# Nanobody design against a GyrI-like protein

The target was a GyrI-like domain-containing protein from Eubacteriales. Its site combined strands rich in hydrophobic side chains with neighbouring loops, a helical stretch and charged residues near the N-terminus.

Target sequence: MKLIELPALPIAFLRRTGPYGPENRALVERLKRLARDADLLDAGSVIFCAAWDDPACTPPEACRYDACLVLRLAARLPDTRSGYLPDGRYVCFTVPHTPEALSEIYGTAVRTVGCCGLSADPSRPMLEAYPLSLVQRGRCQFYVPVL

Starting nanobody (VHH): QVQLQESGGGLVMTGGSLRLSCAVSGRTDSLYLMAWFRQAPGKEREFVSGMTLSGGRTYSADSVKDRFTISRDKTKNTVYLQMNSLKPEDTAVYYCAAYDPSSFFGFKDASSVSYWGQGTQVTVSS

The two are predicted to dock like this:
Amino acid sequence: MKLIELPALPIAFLRRTGPYGPENRALVERLKRLARDADLLDAGSVIFCAAWDDPACTPPEACRYDACLVLRLAARLPDTRSGYLPDGRYVCFTVPHTPEALSEIYGTAVRTVGCCGLSADPSRPMLEAYPLSLVQRGRCQFYVPVL
Amino acid sequence: QVQLQESGGGLVMTGGSLRLSCAVSGRTDSLYLMAWFRQAPGKEREFVSGMTLSGGRTYSADSVKDRFTISRDKTKNTVYLQMNSLKPEDTAVYYCAAYDPSSFFGFKDASSVSYWGQGTQVTVSS
């Protein structure tokens, strides 16, 4: 794991509200389709997913999830919202790109960060990061916002 | 491949100003952010100021945030560092830095930089 500071990366995104699960994956596939159709999906592309709510503390129907494409050089993506990833300090974990590895890191990451003397920041989302070049090597990243 | 070429360094008196330029060329379509770092003798490179290439969000180290301004001329593919109210402790080699998606996006850490320029010396005299 590594402590890093993220800039406020510009994004095009789709949001859904509802139980975290298969519909979140469908949201990501919809974003990828929009990006592909706009010729904005290539080996240098990065997709983030922002999980804004903790399912243990938030009713499932109220949980917010964003599928985000990082925008480069004057790019726009039709039929999406525009915004910025929350900047600040995060702890980054690199994990296998599998449902099992993501489920495990979601369940353990806050405790692991706490064992290193850092505190999670509940005002910012957990981030899954899918740089397409990293995904081609079977890996992805998980970011815990920290104070 | 990305190439960065700095210019604008030199000798200036305390309280003076300089404007550094960084010309960017090559395969720039995957870059997300550009920054300036500096290295004083015997010290590690440290972050000075940076900006996102889309949206134009800027960041500066606390030691320079009221005196240095990063900016970009999109038409010339050039990034600038305007340095005002210069102090002797600003004396350093200044490096242009660029970031692509092969990094962790940890932009203030020199190890996250994808491409470096060769540097330009800034010397601030009393």
């Amino acid at each position: 794991m590594k402590l890093i500071e993220l800039p406020a990366l510009p994004i095009a995104f789709l949001r859904r509200t509802g139980p975290y699960g298969p519909e979140n994956r469908a949201l990501v596939e919809r974003l990828k389709r929009l990006a592909r159709d706009a010729d904005l999906l290539d080996a240098g592309s990065v997709i983030f997913c922002a999980a804004w709510d903790d399912p243990a503390c938030t009713p499932p129907e109220a949980c917010r999830y964003d599928a985000c494409l990082v925008l480069r050089l004057a790019a726009r993506l039709p039929d999406t919202r525009s915004g910025y990833l929350p900047d600040g300090r995060y702890v980054c974990f690199t994990v296998p790109h599998t449902p099992e590895a993501l489920s495990e890191i979601y369940g353990t990451a806050v405790r692991t960060v706490g064992c290193c003397g850092l505190s999670a920041d509940p005002s910012r989302p957990m981030l899954e990061a899918y740089p397409l070049s990293l995904v081609q090597r079977g890996r992805c990243q998980f970011y815990v916002p920290v104070l | 491949q990305v190439q960065l070429q700095e210019s604008g360094g030199g000798l200036v008196m305390t309280g003076g100003s300089l404007r550094l330029s960084c010309a960017v060329s090559g395969r720039t379509d995957s870059l997300y952010l550009m920054a300036w770092f500096r290295q004083a003798p015997g010290k590690e490179r440290e972050f000075v100021s940076g900006m996102t290439l889309s949206g134009g969000r800027t960041y500066s180290a606390d030691s320079v945030k009221d005196r240095f301004t990063i900016s970009r001329d999109k038409t010339k593919n050039t990034v600038y560092l305007q340095m005002n109210s210069l102090k002797p402790e600003d004396t350093a080699v200044y490096y242009c830095a660029a970031y692509d998606p092969s990094s962790f996006f940890g932009f203030k850490d020199a190890s996250s930089v994808s491409y470096w320029g060769q540097g330009t010396q800034v010397t601030v005299s009393s």

All structures and effects described here were computed, not measured in experiments. Residues are numbered sequentially along each chain, without an antibody scheme. Each round mutated the baseline, the best nanobody so far, and was compared with it.

## The CDRs and the target's N-terminal segment

Round 1 combined L53->P/S111->A, in CDR2 and CDR3, and ranked far lower. Binder L53 had only grazed target L73, as binder S111 had target K2. The variant could not be placed reliably on the target, so its contacts were unknown. Proline restricts the backbone and may have distorted CDR2.

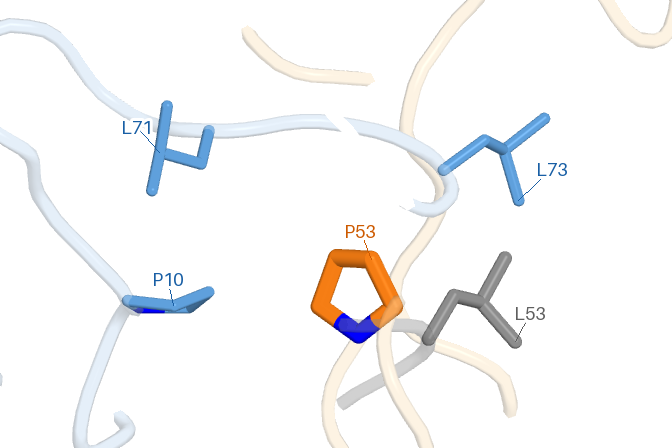
L53->P is overlaid on the baseline pose near target P10, L71 and L73, with the old side chain gray, the new one orange and target residues blue. Each close-up shows one of several predicted models, with close polar atoms joined by dashes; the text goes by what most predictions agree on, which may be fewer bonds.

In round 2, L33->S in CDR1 was predicted to be harmless, with no gain. The leucine had rested against target P7, whereas the small, polar serine found no lasting partner. CDR3 lost packing on target E5 and L6, but new contacts may have compensated, including binder T52 against target P7 and a hydrogen bond from binder Y32 to target R72. The mutation was not kept.

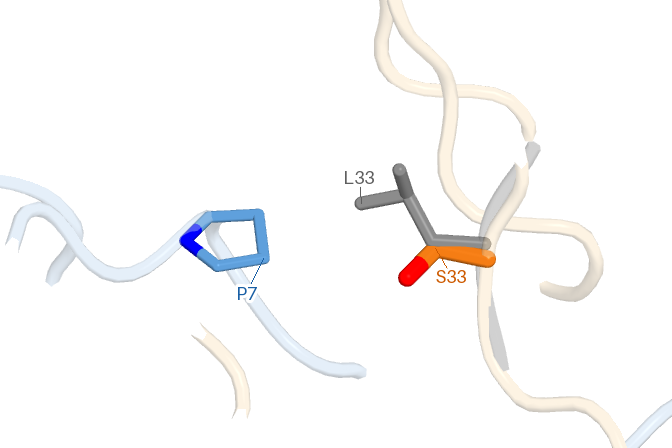
L33->S is shown beside target P7.

Y32->F, also in CDR1, left the ranking about level in round 3 and was not kept either. The tyrosine had hydrogen-bonded to the backbone of target G44 and lain against V46, V70 and R72. Phenylalanine, which lacks the hydroxyl, met target L9 instead. A new backbone hydrogen bond between binder L31 and target L73, and a salt bridge between binder D109 and target K2, possibly offset the loss.

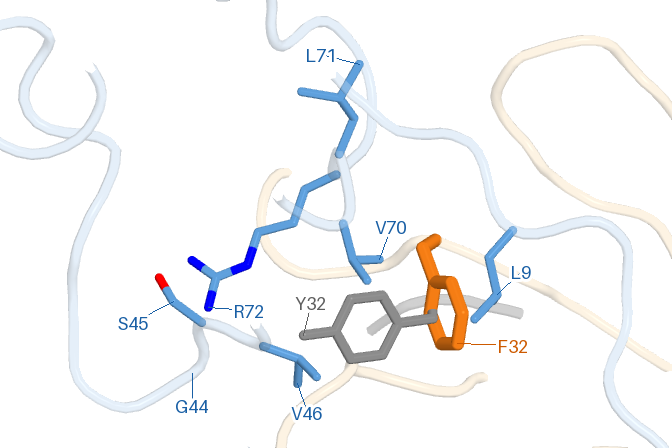
Y32->F is shown among target L9, G44, S45, V46, V70, L71 and R72.

Round 4 tried Y32->F/F105->W/F107->W, and the variant was predicted to bind much more weakly. Binder F32 kept the tyrosine's packing without its hydrogen bond. In CDR3, F105 had sat on the hydrophobic target residues L6, V46 and F48, but the bulkier tryptophan lay against P131 and Q141, hydrogen-bonding to the latter. Binder W107 held target L6 and P7 but lost E5. Leaving the hydrophobic patch was plausibly costly, though no single mutation could be blamed.

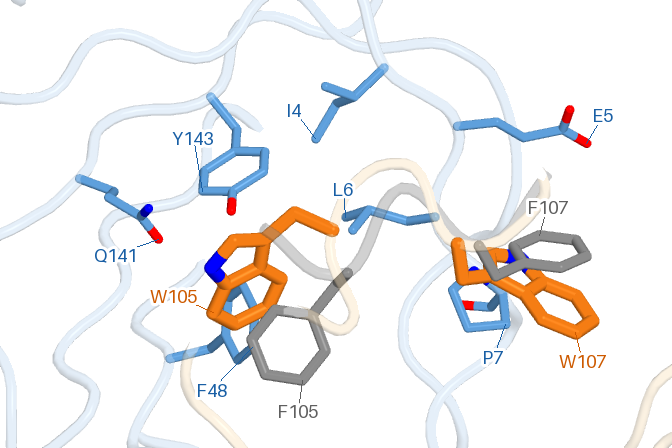
F105->W/F107->W is shown with target I4, E5, L6, P7, F48, Q141 and Y143.

Round 5 made S111->A alone, which ranked higher and became the baseline. The serine had brushed target K2, and the alanine had no persistent contact, so the benefit was probably indirect. Binder D109 gained a salt bridge to target K2, while binder R57 and P101 lost packing on target A8 and G44, respectively. The result also pointed to the proline as the likely problem in round 1.

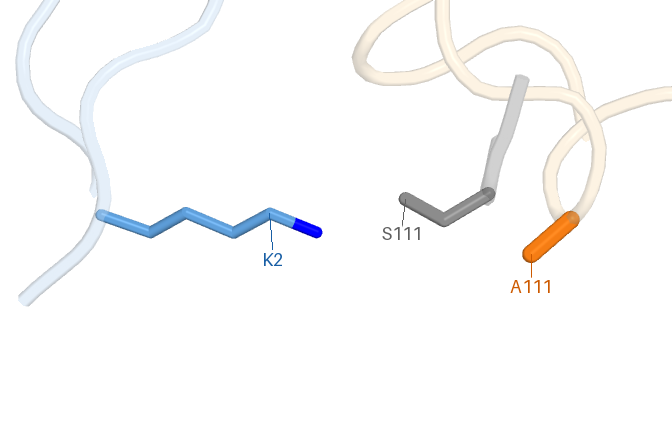
S111->A is shown near target K2.

## Polar and aromatic contacts around target E5, P7 and L71

In round 6, L53->Q/S54->Y/K108->Y was expected to reduce affinity sharply. In the baseline, binder L53 had leaned on target L73, binder S54 had touched target P10 and hydrogen-bonded to Y84, and binder K108 had formed a salt bridge with target E5. No dependable pose emerged for the variant. Losing the charge pair and crowding CDR2 were both possible causes.

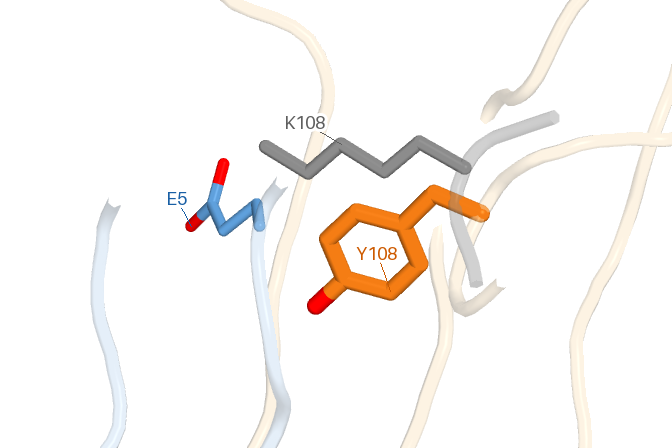
K108->Y is overlaid on the baseline pose beside target E5.

F107->W on its own, in round 7, was predicted to be harmful. The phenylalanine had spanned target E5, L6 and P7, whereas tryptophan reached only L6 and P7. The larger ring seemed to fit this stretch less well in this pose, even though binder Y32 gained contacts with target G44 and V46.

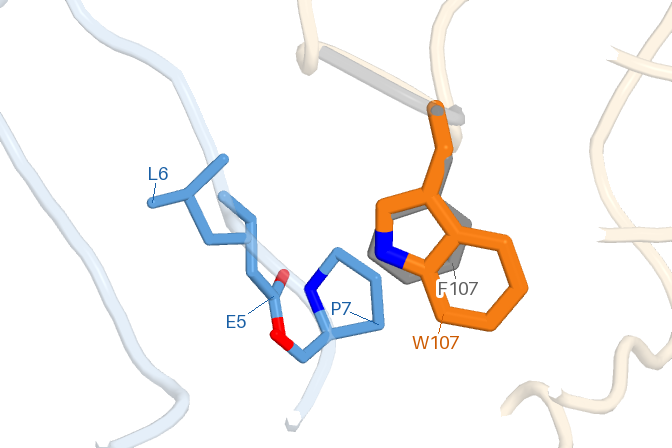
F107->W is shown along target E5, L6 and P7.

Round 8 applied Y32->F to the baseline carrying A111, and it ranked lower. In these models, either ring made only glancing contact with target L71, so the local contacts did not explain the drop. Farther away, the salt bridge between binder D109 and target K2 disappeared, which may have contributed.

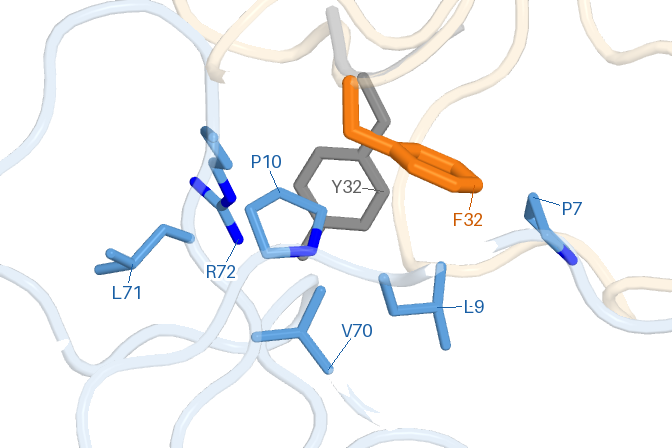
Y32->F is shown with target P7, L9, P10, V70, L71 and R72.

With Y59->L in CDR2, the round 9 variant was predicted to bind far more weakly. The tyrosine had packed against target P7 and D87 while hydrogen-bonding to D87 and the backbone of A8. Leucine, shorter and unable to form side-chain hydrogen bonds, merely skimmed target E5. The salt bridge from binder R57 to target D87 also went, suggesting that the tyrosine had steadied this edge of the interface.

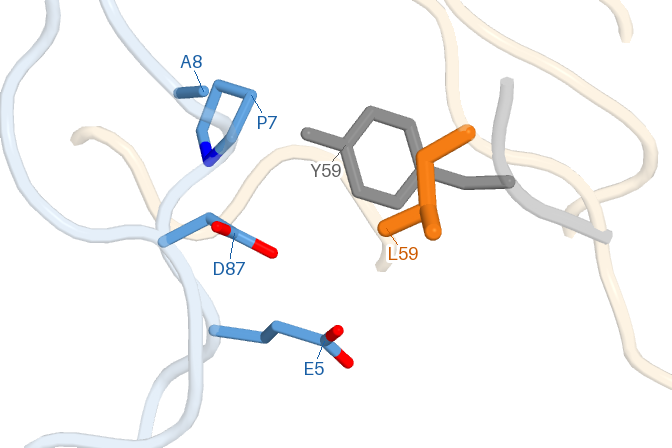
Y59->L is shown with target E5, P7, A8 and D87.

Round 10 introduced L33->K/F105->I/G106->F, a combination expected to hurt badly. Binder L33 had covered target P7, binder F105 had lain on target V46 and F48, and binder G106 had sat lightly beside target I4 and E5. The variant's placement was too uncertain to interpret. A charge at a nonpolar contact, a lost aromatic ring or bulk in place of a flexible glycine could each have been responsible.

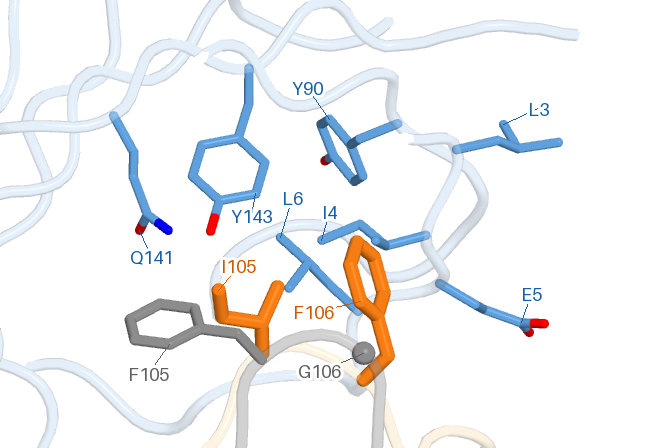
F105->I/G106->F is overlaid on the baseline pose near target L3 to L6, Y90, Q141 and Y143.

## The target's P7–P10 loop and the V46 patch

Round 11 brought T52->I/S54->A/F107->W, which was predicted to bind more tightly, and all three mutations entered the baseline. The nanobody settled into a shifted pose. In CDR2, T52 had hardly reached target P7 and A8, whereas isoleucine packed against P7, L9 and P10, a nonpolar surface suited to it. Binder A54 exchanged the serine's contacts with target P10 and Y84 for L71 and R72, and binder W107 kept its packing only on target P7.

CDR1 gained hydrogen bonds from the D29 backbone to target R72 and from Y32 to the target backbone at G44 and V46. Meanwhile, binder R57 and Y59 lost their polar links to target D87. Since F107->W alone had ranked lower, the CDR2 mutations may have driven the gain, but neither was isolated, and tryptophan may have suited the new pose better.

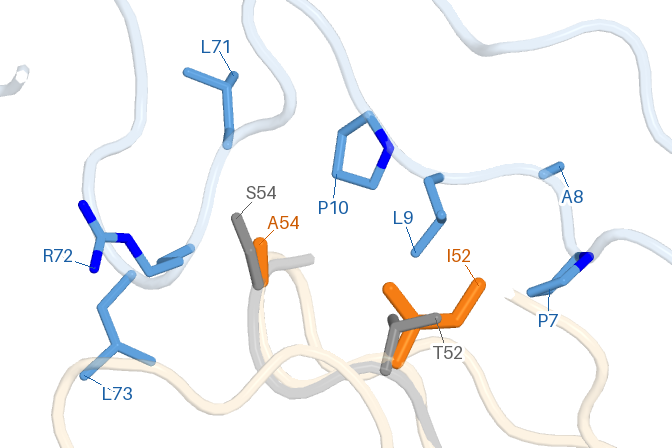
T52->I/S54->A is shown with target P7 to P10 and L71 to R72 and L73, with the earlier binder overlaid on the new pose.

In round 12, F105->W/S114->N in CDR3 was expected to reduce affinity. Binder F105 had been resting on target L9, V46 and F48, with its backbone hydrogen-bonded to Y143. Tryptophan kept that packing, added target L6 and Y143, and hydrogen-bonded to Q141 and Y143. However, binder F104 lost target K2 and C92, and binder L33 lost target L9, so the larger ring may have gained contacts at other residues' expense. Binder position 114 stayed clear of the target, though an effect there could not be excluded.

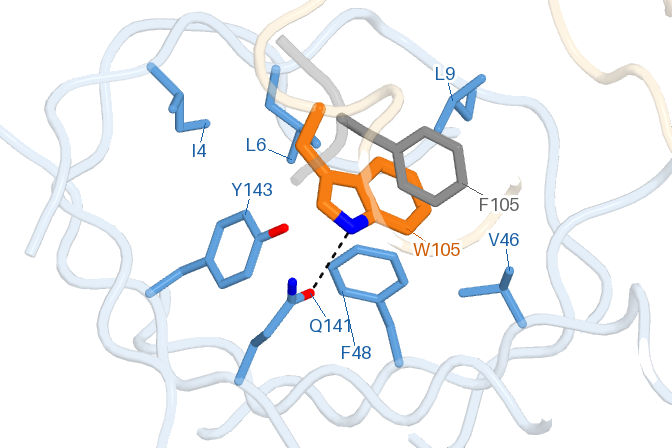
F105->W is shown among target I4, L6, L9, V46, F48, Q141 and Y143.

P101->V/K108->N, both in CDR3, ranked lower in round 13. Valine turned the proline's faint contacts with target G44 and V46 into firmer packing. The shorter, neutral asparagine scarcely reached target E5 and could not replace the lysine's salt bridge. Binder S102 also lost its backbone hydrogen bond to target Q141. Either the missing charge or a loop no longer stiffened by proline might have explained the result.

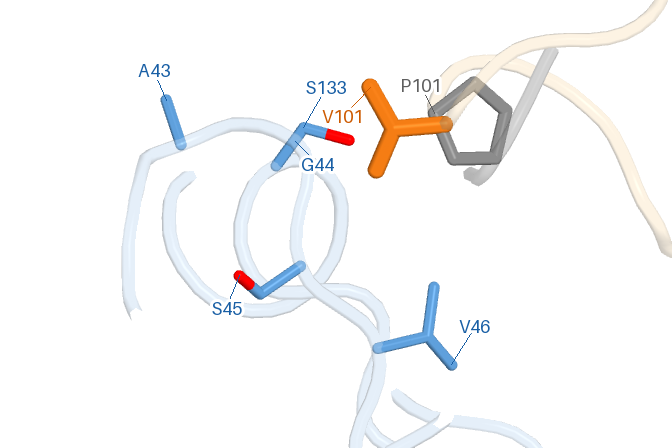
P101->V is shown with target A43, G44, S45, V46 and S133.

Round 14 tested L33->V/P101->V/S102->I, which was predicted to be harmful. Neither valine held a stable contact, so the packing of binder L33 on target P7 and L9 was gone. Binder S102 had touched target L134 and hydrogen-bonded to R137 and, through its backbone, Q141. Isoleucine lay against target L9 instead. CDR1 also lost hydrogen bonds to target R72 and V46, suggesting that the combination loosened both loops.

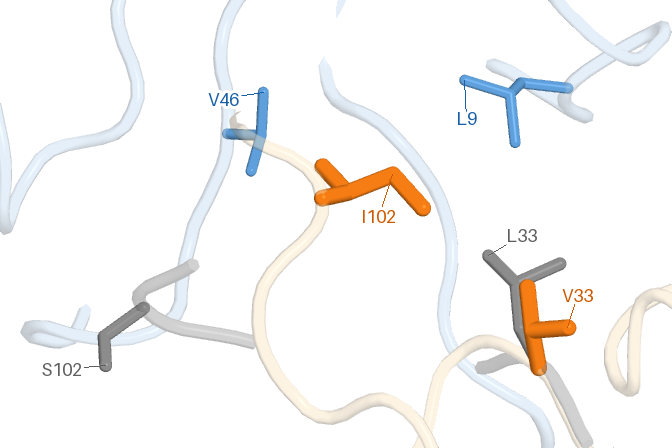
L33->V/S102->I is shown near target L9 and V46, with the earlier binder overlaid on the new pose.

## Target backbone near G44 and E5

In round 15, Y32->F was made on the current baseline and was expected to hurt severely. The tyrosine had hydrogen-bonded to the target backbone at G44 and V46 while packing against V46, V70, L71 and R72. Phenylalanine retained most of the packing but lost those bonds, and the link from binder S102 to target Q141 also broke. The hydroxyl appeared to matter much more in this pose than in round 3, where other contacts may have covered for it.

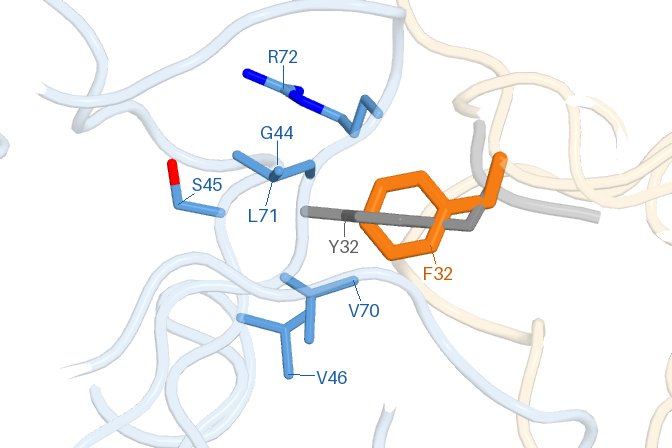
Y32->F is shown with target G44, S45, V46, V70, L71 and R72.

Round 16 paired G55->S/D109->E, in CDR2 and CDR3. The pair was expected to enhance affinity and was carried forward. Binder S55 just brushed target P10, where glycine had made no lasting contact. Binder D109 had only grazed target K2 and L3, but glutamate, one methylene longer, packed against I4 and hydrogen-bonded to the backbone of E5. That extra reach was a plausible explanation, although the mutations were not tested separately.

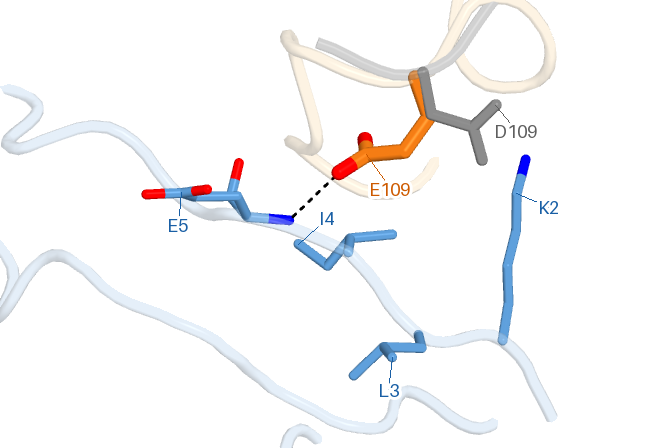
D109->E is shown beside target K2, L3, I4 and E5.

## The whole interface

The best design carried T52->I/S54->A/G55->S/F107->W/D109->E/S111->A. It ranked far higher than the starting nanobody, and its interface was predicted with confidence.

Final nanobody: QVQLQESGGGLVMTGGSLRLSCAVSGRTDSLYLMAWFRQAPGKEREFVSGMILASGRTYSADSVKDRFTISRDKTKNTVYLQMNSLKPEDTAVYYCAAYDPSSFFGWKEAASVSYWGQGTQVTVSS

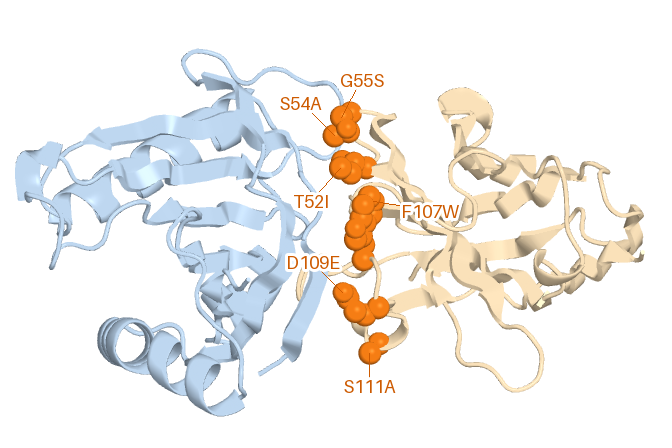
The final complex is shown with the target pale blue, the binder pale orange and the side chains that differ from the start as orange spheres.

The predictions favored hydrophobic packing bordered by hydrogen bonds to the target's backbone. In CDR1, that meant tyrosine at 32, with its ring against target V46 and V70 to R72 and its hydroxyl available to the backbone. Binder L33 covered target P7 and L9, although it had been dispensable in the starting pose. In CDR2, the favored combination put a branched nonpolar residue at 52 against the target's P7–P10 loop and a small one at 54 beside target L71 to L73.

In CDR3, F104 lay against target K2, C92, F93, Q141 and Y143, and F105 covered target L9, V46 and F48. The target's N-terminal strand was best matched by a positive K108 facing its E5, a long acidic side chain at binder 109, alanine at 111 and a backbone hydrogen bond from binder W107.

The predictions argued against removing the hydroxyl from binder Y32 in the final pose, replacing binder Y59 with leucine while it engaged target D87, or making F107->W alone. With less certainty, since these mutations came only in combinations, they also disfavored proline at binder 53, tryptophan or isoleucine at 105, valine at 101 and loss of the positive charge at 108.